# Designing a nanobody against a bacterial zinc ribbon protein

The target was a putative zinc ribbon domain-containing protein from bacteria, or possibly one domain of it: MADKCPSCGSCGMPLEKPEDFALGDVTRAYCRYCTDARGELLPYEQVLETNTRYYVQSQGITPDAATRLAQALLADMPAWRGRH

The starting binder was a nanobody (VHH): EVQLLESGGGEVQPGGSLRLSCAASGFLLSDYLSSWYRQAPGKQREWVSTILKSGTIFYAESVKGRFTISRDNAKNTLYLQMSSLRAEDTAVYYCAKMRRFVMPQPAGREENLYWGQGTLVTVKP

Predicted starting complex, target first:
Amino acid sequence: MADKCPSCGSCGMPLEKPEDFALGDVTRAYCRYCTDARGELLPYEQVLETNTRYYVQSQGITPDAATRLAQALLADMPAWRGRH
Amino acid sequence: EVQLLESGGGEVQPGGSLRLSCAASGFLLSDYLSSWYRQAPGKQREWVSTILKSGTIFYAESVKGRFTISRDNAKNTLYLQMSSLRAEDTAVYYCAKMRRFVMPQPAGREENLYWGQGTLVTVKP
């Protein structure tokens, strides 16, 4: 693999700088976008909504397709595997 | 060097078929999300189809049943088989490489979405 930086265990975002990590703490498994102000993983429904909105806004994918895409991608992530 | 090179566009009658190809070099398509987009003159770019690393496939509603995305990992090439073409399918078609799971981008990180040069498909009225 050409990509060697760690990835968020929830959404797969590359964690390239300390500010990408929850609470800016490079020992954490999740990015700042998937965690609350205390560094705790957000509920699945909220993470799904955020990823869906990202795909609609930045990638131009229809809302219905974006939801299915986000569900498929999250289901394979460590944070969500086996829970949905 | 990373490159995406689309080909296979051309002029076609309504109801016709075309097969678009996107040859990738400098990376493996199987490691990324691969998508087709299109842009008609004067319109915003429109998503067409995506194939996931796992092989799961998604289509825009406007092309479902008429277009088929596929990937040949041995040739590192993405395809879009288009059939039952209509005038509204006229557009420049782009293949895109996307990072797997991308949230709002930090400033200066432009490699998350990479486009080819495009190939023109024209469906005659």
């Amino acid at each position: 693999m050409a990509d060697k930086c760690p990835s968020c265990g929830s959404c797969g975002m590359p964690l390239e700088k300390p500010e990408d990590f929850a609470l800016g703490d490079v020992t954490r498994a999740y990015c700042r976008y998937c965690t609350d102000a205390r560094g705790e993983l957000l509920p699945y429904e909220q993470v799904l909504e955020t990823n869906t909105r990202y795909y609609v806004q930045s990638q131009g994918i229809t809302p219905d397709a974006a939801t299915r895409l986000a569900q498929a991608l999250l289901a394979d992530m460590p944070a969500w595997r086996g829970r949905h | 060097e990373v490159q995406l090179l689309e080909s296979g566009g051309g002029e076609v009658q309504p109801g016709g078929s075309l097969r678009l190809s996107c040859a990738a070099s400098g990376f493996l398509l199987s490691d990324y999300l691969s998508s087709w987009y299109r842009q008609a003159p004067g319109k915003q770019r429109e998503w067409v189809s995506t194939i996931l690393k796992s092989g799961t496939i998604f289509y825009a509603e406007s092309v479902k049943g008429r277009f088929t995305i596929s990937r040949d990992n041995a040739k590192n090439t993405l395809y879009l088989q288009m059939s039952s073409l209509r005038a509204e399918d006229t557009a420049v078609y782009y293949c895109a490489k996307m990072r797997r799971f991308v949230m709002p981008q930090p400033a200066g990180r432009e490699e998350n979405l990479y486009w080819g040069q495009g190939t023109l498909v024209t469906v005659k009225p």

The site combined a helical surface, including target Tyr54, Tyr55, Gln59, Leu69 and Leu73, with a loop around target Cys11 to Pro14 and the charged residues Glu16, Lys17 and Asp20. All structures and binding outcomes here came from a structure prediction model, and none was measured experimentally. Residues are numbered sequentially along each chain, not by an antibody scheme. Every swap was made in the binder, on the current lead, which at first was the starting nanobody.

Design 1. F58Y added a hydroxyl to Phe58 in CDR2, which lay against target Arg68, Leu69 and Ala72. The calculation disfavored it. No reliable pose emerged, so a poor fit between the hydroxyl and this largely nonpolar contact was only a guess.

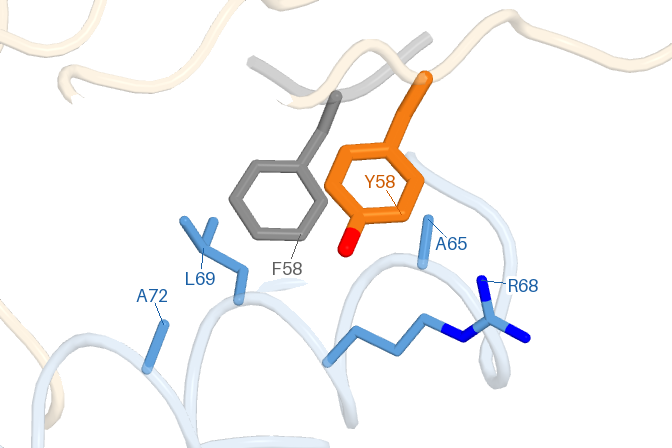
F58Y beside target Ala65, Arg68, Leu69 and Ala72, with the old side chain gray, the new one orange and target residues blue. Each close-up shows one of several predicted models, with close polar atoms joined by dashes; only those that persist from model to model count as bonds in the text.

Design 2. V102F enlarged Val102 in CDR3, which only grazed target Tyr54. The result was a tie in silico, and the current lead stayed. Phe102 reached target Cys11 and Asn51, while binder Phe58 lost target Leu69, so gain and loss may have cancelled.

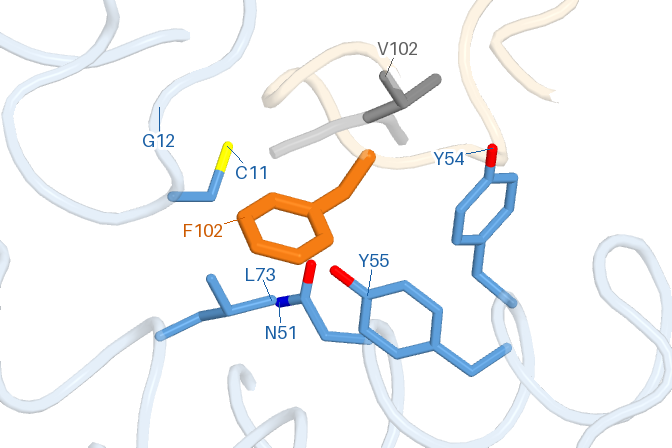
V102F with target Cys11, Gly12, Asn51, Tyr54, Tyr55 and Leu73.

Design 3. L52I moved the branch point of Leu52 in CDR2, which touched target Leu69, Ala72 and Leu73. This design outperformed the start in silico and became the current lead. Ile52 touched only target Leu73. The shorter reach did not explain the gain, though a beta-branched residue may have suited the local backbone.

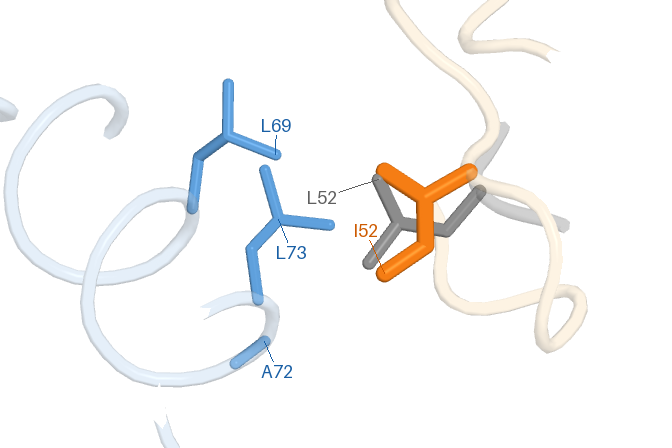
L52I with target Leu69, Ala72 and Leu73.

Design 4. R100V shortened Arg100 in CDR3, which rested on target Leu73, and removed its charge. It underperformed in silico. The pose shifted, Val100 merely brushed target Cys11 to Met13, Asn51, Tyr55 and Leu73, and binder Pro104 left target Tyr54. Valine was probably too short to replace arginine's packing.

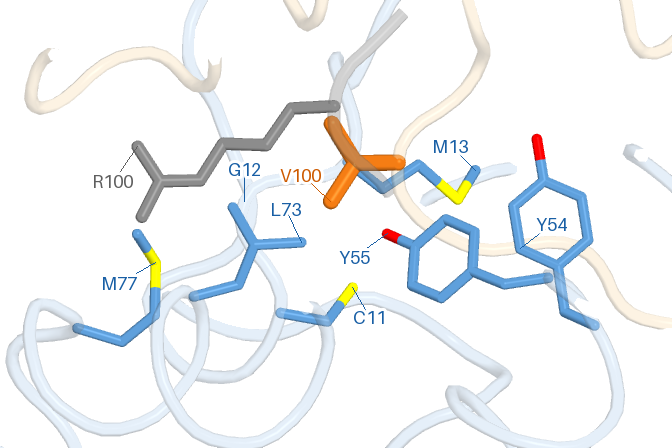
R100V with target Cys11 to Met13, Tyr54, Tyr55, Leu73 and Met77.

Design 5. V102A trimmed Val102, with its faint contact to target Tyr54. Favored by the calculation, it became the current lead. Ala102 nestled against target Asn51, Tyr54 and Tyr55. Binder Leu33 gained target Tyr55, and binder Arg99 gained packing and a hydrogen bond with target Tyr54, which binder Pro104 released. The smaller side chain seemingly let CDR3 settle closer to the helix.

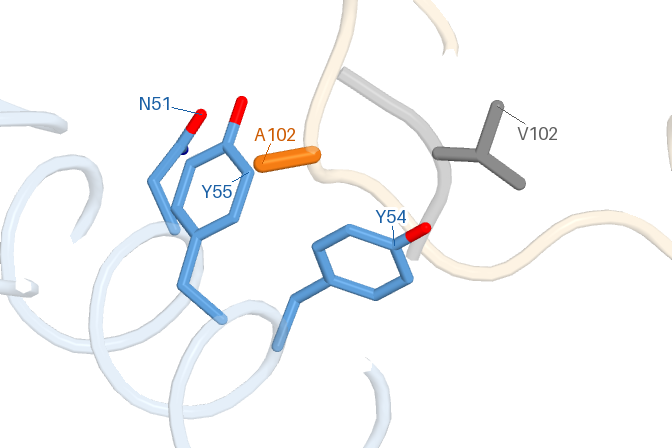
V102A with target Asn51, Tyr54 and Tyr55.

Design 6. R99M put a flexible, neutral chain in place of Arg99, which lay on target Tyr54 and hydrogen-bonded to it. The swap was disfavored by the calculation. Met99 hardly reached that tyrosine and the pose moved, parting binder Ala102 from target Tyr55 and binder Met103 from target Cys11 and Thr50. Arginine's polar tip may have helped position the loop.

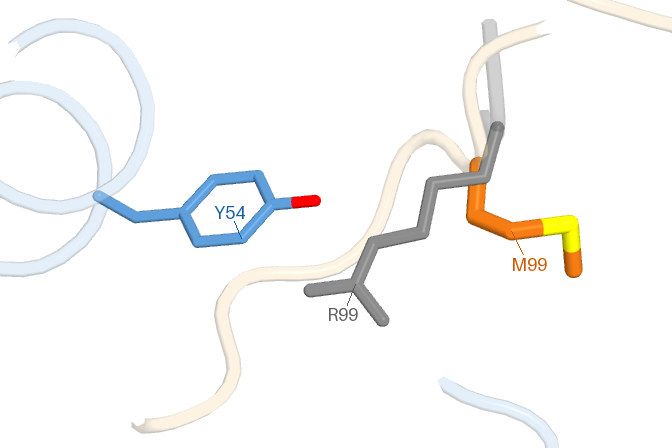
R99M with target Tyr54.

Design 7. D31S removed the charge of Asp31 in CDR1, which had no consistent target contact. In silico, it underperformed. Ser31 had no such contact either, yet the pose shifted. Binder Arg100 gained target Leu73, but binder Met103 lost target Cys11, and binder Arg109 lost its salt bridge to target Glu16 and packing with Lys17. The effect was presumably indirect.

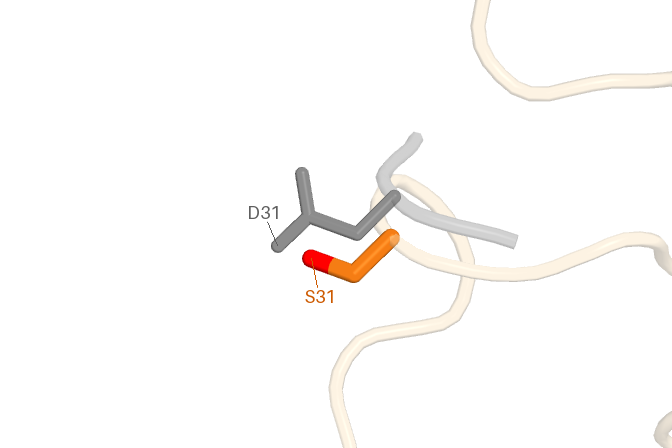
D31S, with no target residue near enough to draw.

Design 8. R99L exchanged Arg99, the hydrogen-bonding and packing partner of target Tyr54, for a branched hydrophobe. The calculation favored the current lead over it. Leu99 made only a backbone hydrogen bond to that tyrosine, while binder Met103 lost target Cys11 and Thr50, and binder Arg109 lost target Glu16. A backbone bond apparently could not substitute for arginine's side chain.

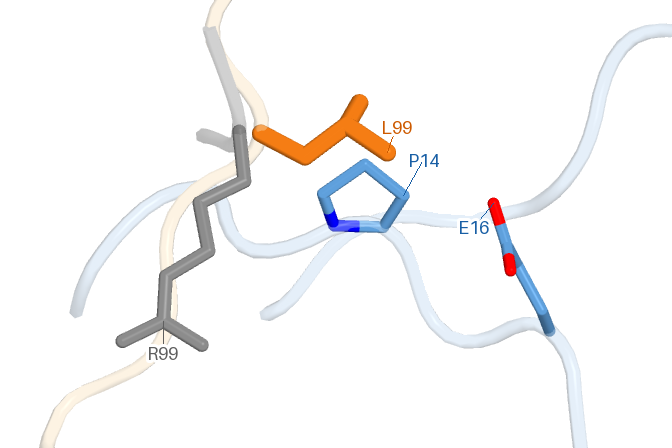
R99L with target Pro14 and Glu16, the old binder overlaid on the new pose.

Design 9. R99Y placed a polar aromatic ring where Arg99 had engaged target Tyr54. This design underperformed in silico. Tyr99 leaned on target Pro14 instead, suggesting that bulk and a hydrogen-bond donor were not enough without arginine's geometry or charge.

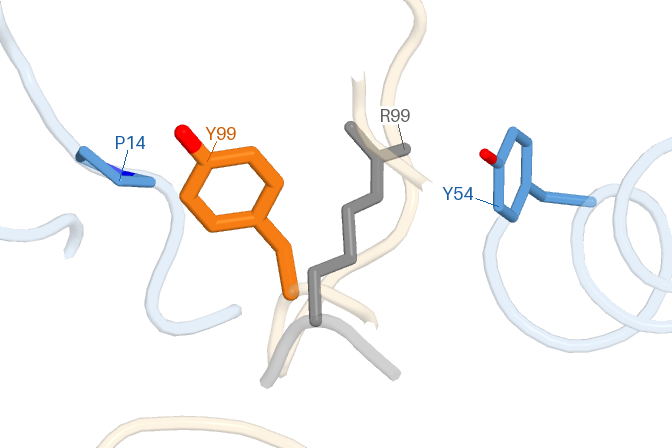
R99Y with target Pro14 and Tyr54.

Design 10. F58L removed the ring of Phe58, which now sat against target Arg68 and Leu69. It was disfavored by the calculation. Leu58 kept those partners and binder Leu113 gained target Gln59, but binder Arg109 lost its salt bridge to target Glu16. That loss, or leucine's smaller surface, may have been responsible.

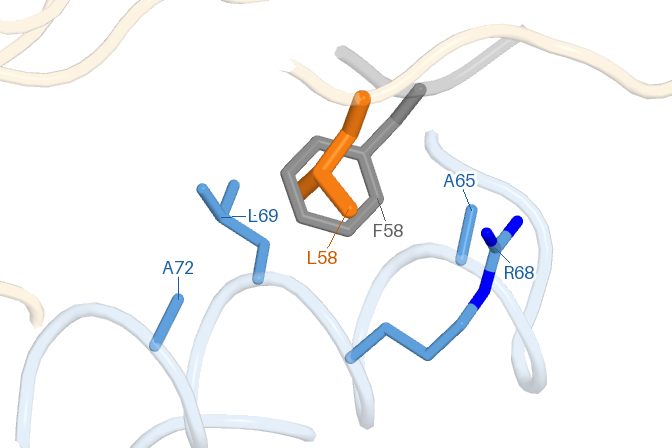
F58L with target Ala65, Arg68, Leu69 and Ala72.

Design 11. R99H substituted a shorter polar ring for Arg99 at its contact with target Tyr54. The current lead outperformed it in silico. His99 found no lasting partner. Although binder Arg100 gained target Leu73, binder Ala102 lost target Tyr54 and Tyr55, and binder Met103 lost target Cys11, again suggesting that arginine helped seat CDR3.

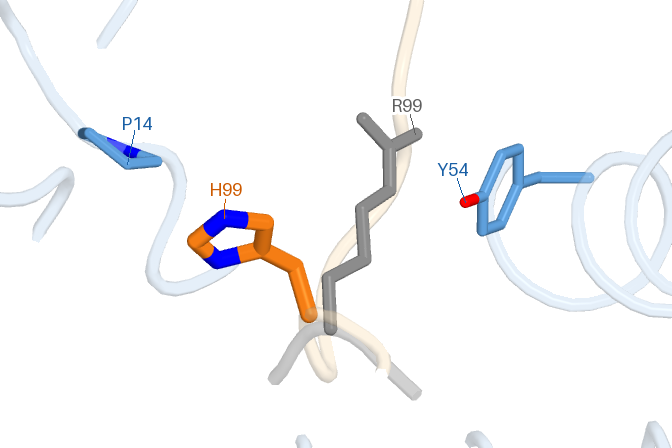
R99H with target Pro14 and Tyr54.

Design 12. P104F replaced Pro104 in CDR3, which skimmed target Met13 and Tyr33. The calculation disfavored the swap. Phe104 pressed against target Tyr33, binder Arg100 gained a backbone hydrogen bond to target Tyr55, and binder Leu113 gained target Gln59. However, binder Leu33 lost target Tyr55 and binder Arg99 lost target Tyr54, which likely mattered more.

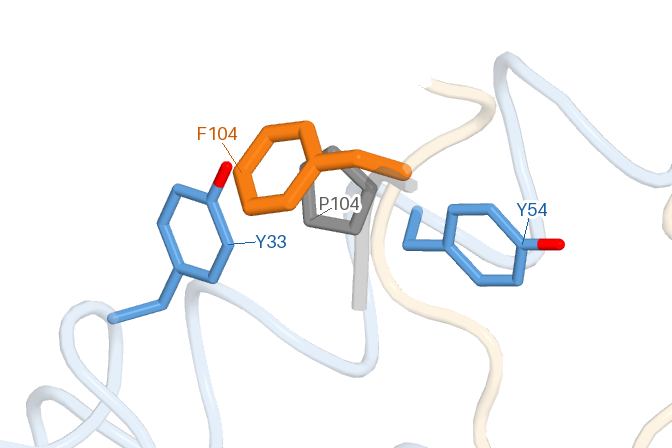
P104F with target Tyr33 and Tyr54.

Design 13. P104A put a small residue in place of Pro104, at the same light contact with target Met13 and Tyr33. It also underperformed in silico. Ala104 met target Tyr33 and binder Leu113 met target Gln59, but binder Arg99 lost target Tyr54 and binder Phe101 lost target Pro14. With large and small replacements both disfavored, proline's backbone constraint seemed the useful property.

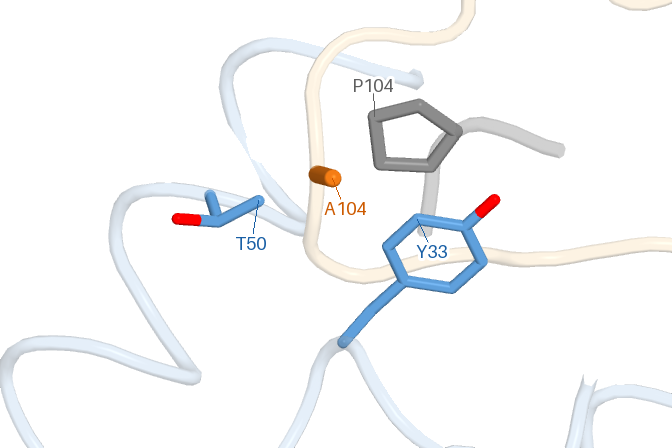
P104A with target Tyr33 and Thr50, the old binder overlaid on the new pose.

Design 14. M98R introduced a charge at Met98 in CDR3, which lay against target Tyr55 and Gln59. This design was disfavored by the calculation. Arg98 kept target Gln59 and hydrogen-bonded to target Tyr54 and the Ser58 backbone, but no longer packed against Tyr55. Binder Arg99 lost target Tyr54, perhaps displaced by its new neighbor.

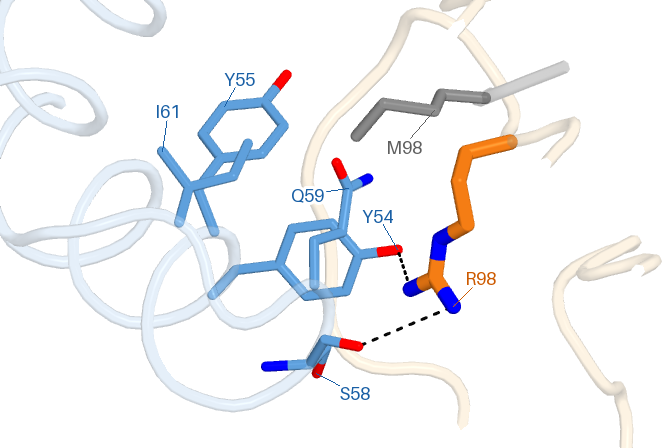
M98R with target Tyr54, Tyr55, Ser58, Gln59 and Ile61.

Design 15. F58Y was repeated on the L52I/V102A background, where Phe58 touched target Arg68 and Leu69. It underperformed in silico by a wide margin. Again the model could not place the binder confidently, so the cost of burying a hydroxyl remained a plausible but unconfirmed explanation.

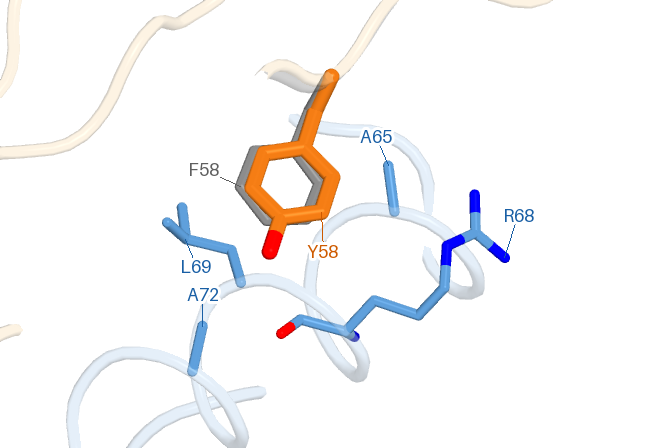
F58Y with target Ala65, Arg68, Leu69 and Ala72, the variant overlaid on the earlier design's pose.

Design 16. I52F enlarged Ile52, which rested on target Leu73. The calculation strongly disfavored it. There was no trustworthy pose to inspect, but a rigid ring may have been too bulky for a space that accepted leucine and isoleucine.

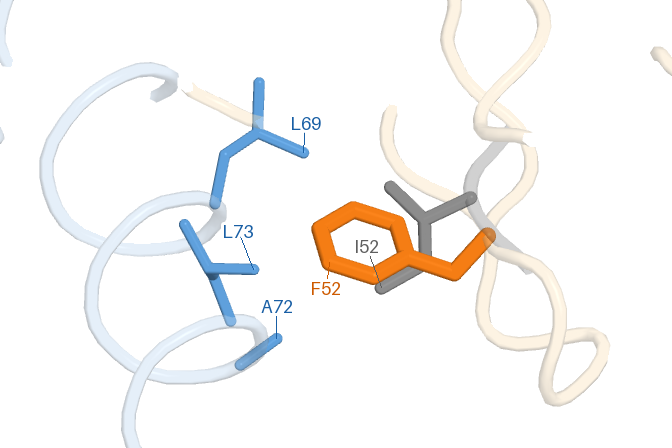
I52F with target Leu69, Ala72 and Leu73.

Design 17. L113N put an amide in place of Leu113 in CDR3, which only brushed target Gln59. It outperformed the current lead in silico and replaced it. Asn113 hydrogen-bonded to that glutamine, probably turning a marginal nonpolar contact into a well-matched polar one.

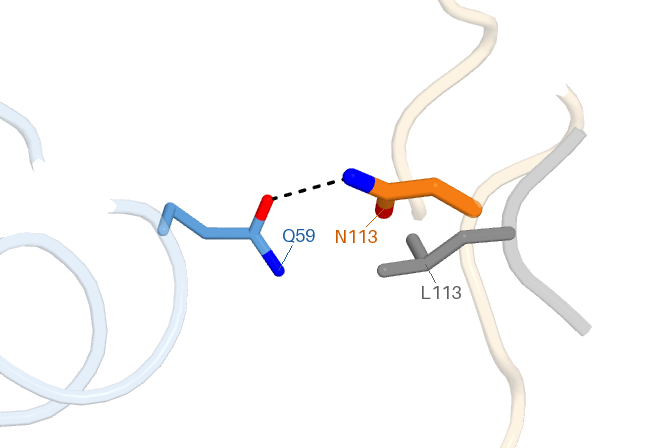
L113N with target Gln59.

Design 18. R109T shortened Arg109 in CDR3, which formed salt bridges with target Glu16 and Asp20 while lying against the like-charged Lys17. The swap was disfavored by the calculation. Thr109 made no consistent contact, so the salt bridges had apparently been worth more than any repulsion cost.

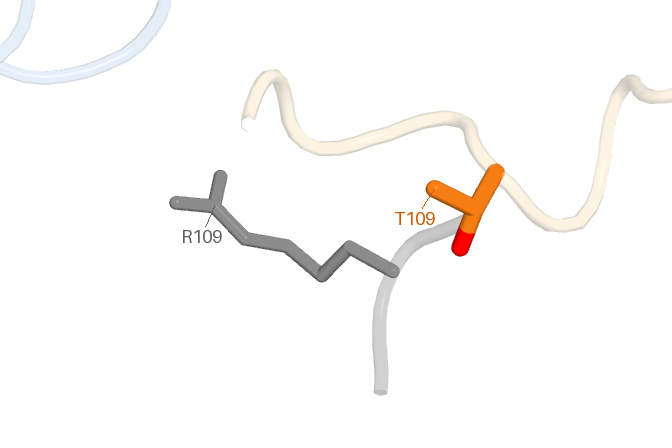
R109T, the old binder overlaid on the new pose, with no target residue near enough to draw.

The best design overall, L52I/V102A/L113N, far outperformed the start in silico and had a confidently predicted interface: EVQLLESGGGEVQPGGSLRLSCAASGFLLSDYLSSWYRQAPGKQREWVSTIIKSGTIFYAESVKGRFTISRDNAKNTLYLQMSSLRAEDTAVYYCAKMRRFAMPQPAGREENNYWGQGTLVTVKP

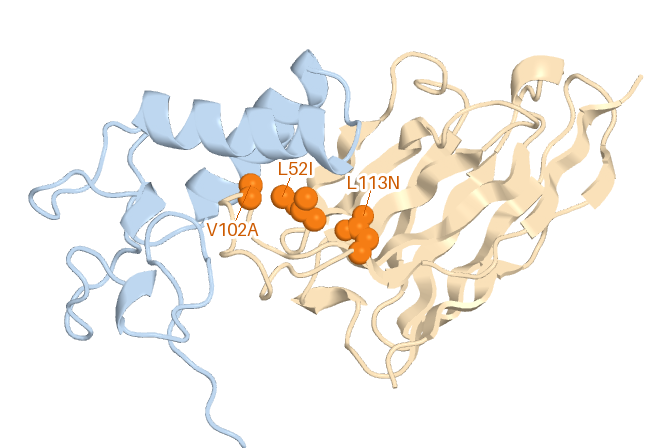
The final complex, with the target pale blue, the binder pale orange and side chains that differ from the start as orange spheres.

Against this target, the predictions favored a CDR3 fitted closely around target Tyr54 and Tyr55. On the binder, that meant nonpolar Met98, hydrogen-bonding Arg99, long Arg100, small Ala102 and rigid Pro104. They also favored matched polar partners: binder Asn113 for target Gln59, and binder Arg109 for target Glu16 and Asp20. In CDR2, they preferred aliphatic Ile52 against target Leu73 and the plain aromatic ring of Phe58 against target Arg68 and Leu69.

Other binder residues carried the modelled interface but were never varied. Phe101 covered target Gly12 to Pro14, and Met103 sat among target Cys11, Tyr33, Cys34, Val47 and Thr50. Binder Leu33, Tyr37 and Trp47 met the surface from target Tyr55 to Leu73.

The predictions argued against tyrosine or leucine at binder position 58, phenylalanine at 52, and new contacts gained at the expense of the pairing between binder Arg99 and target Tyr54. They also favored keeping binder Asp31 over serine, even though it had no steady contact with the target.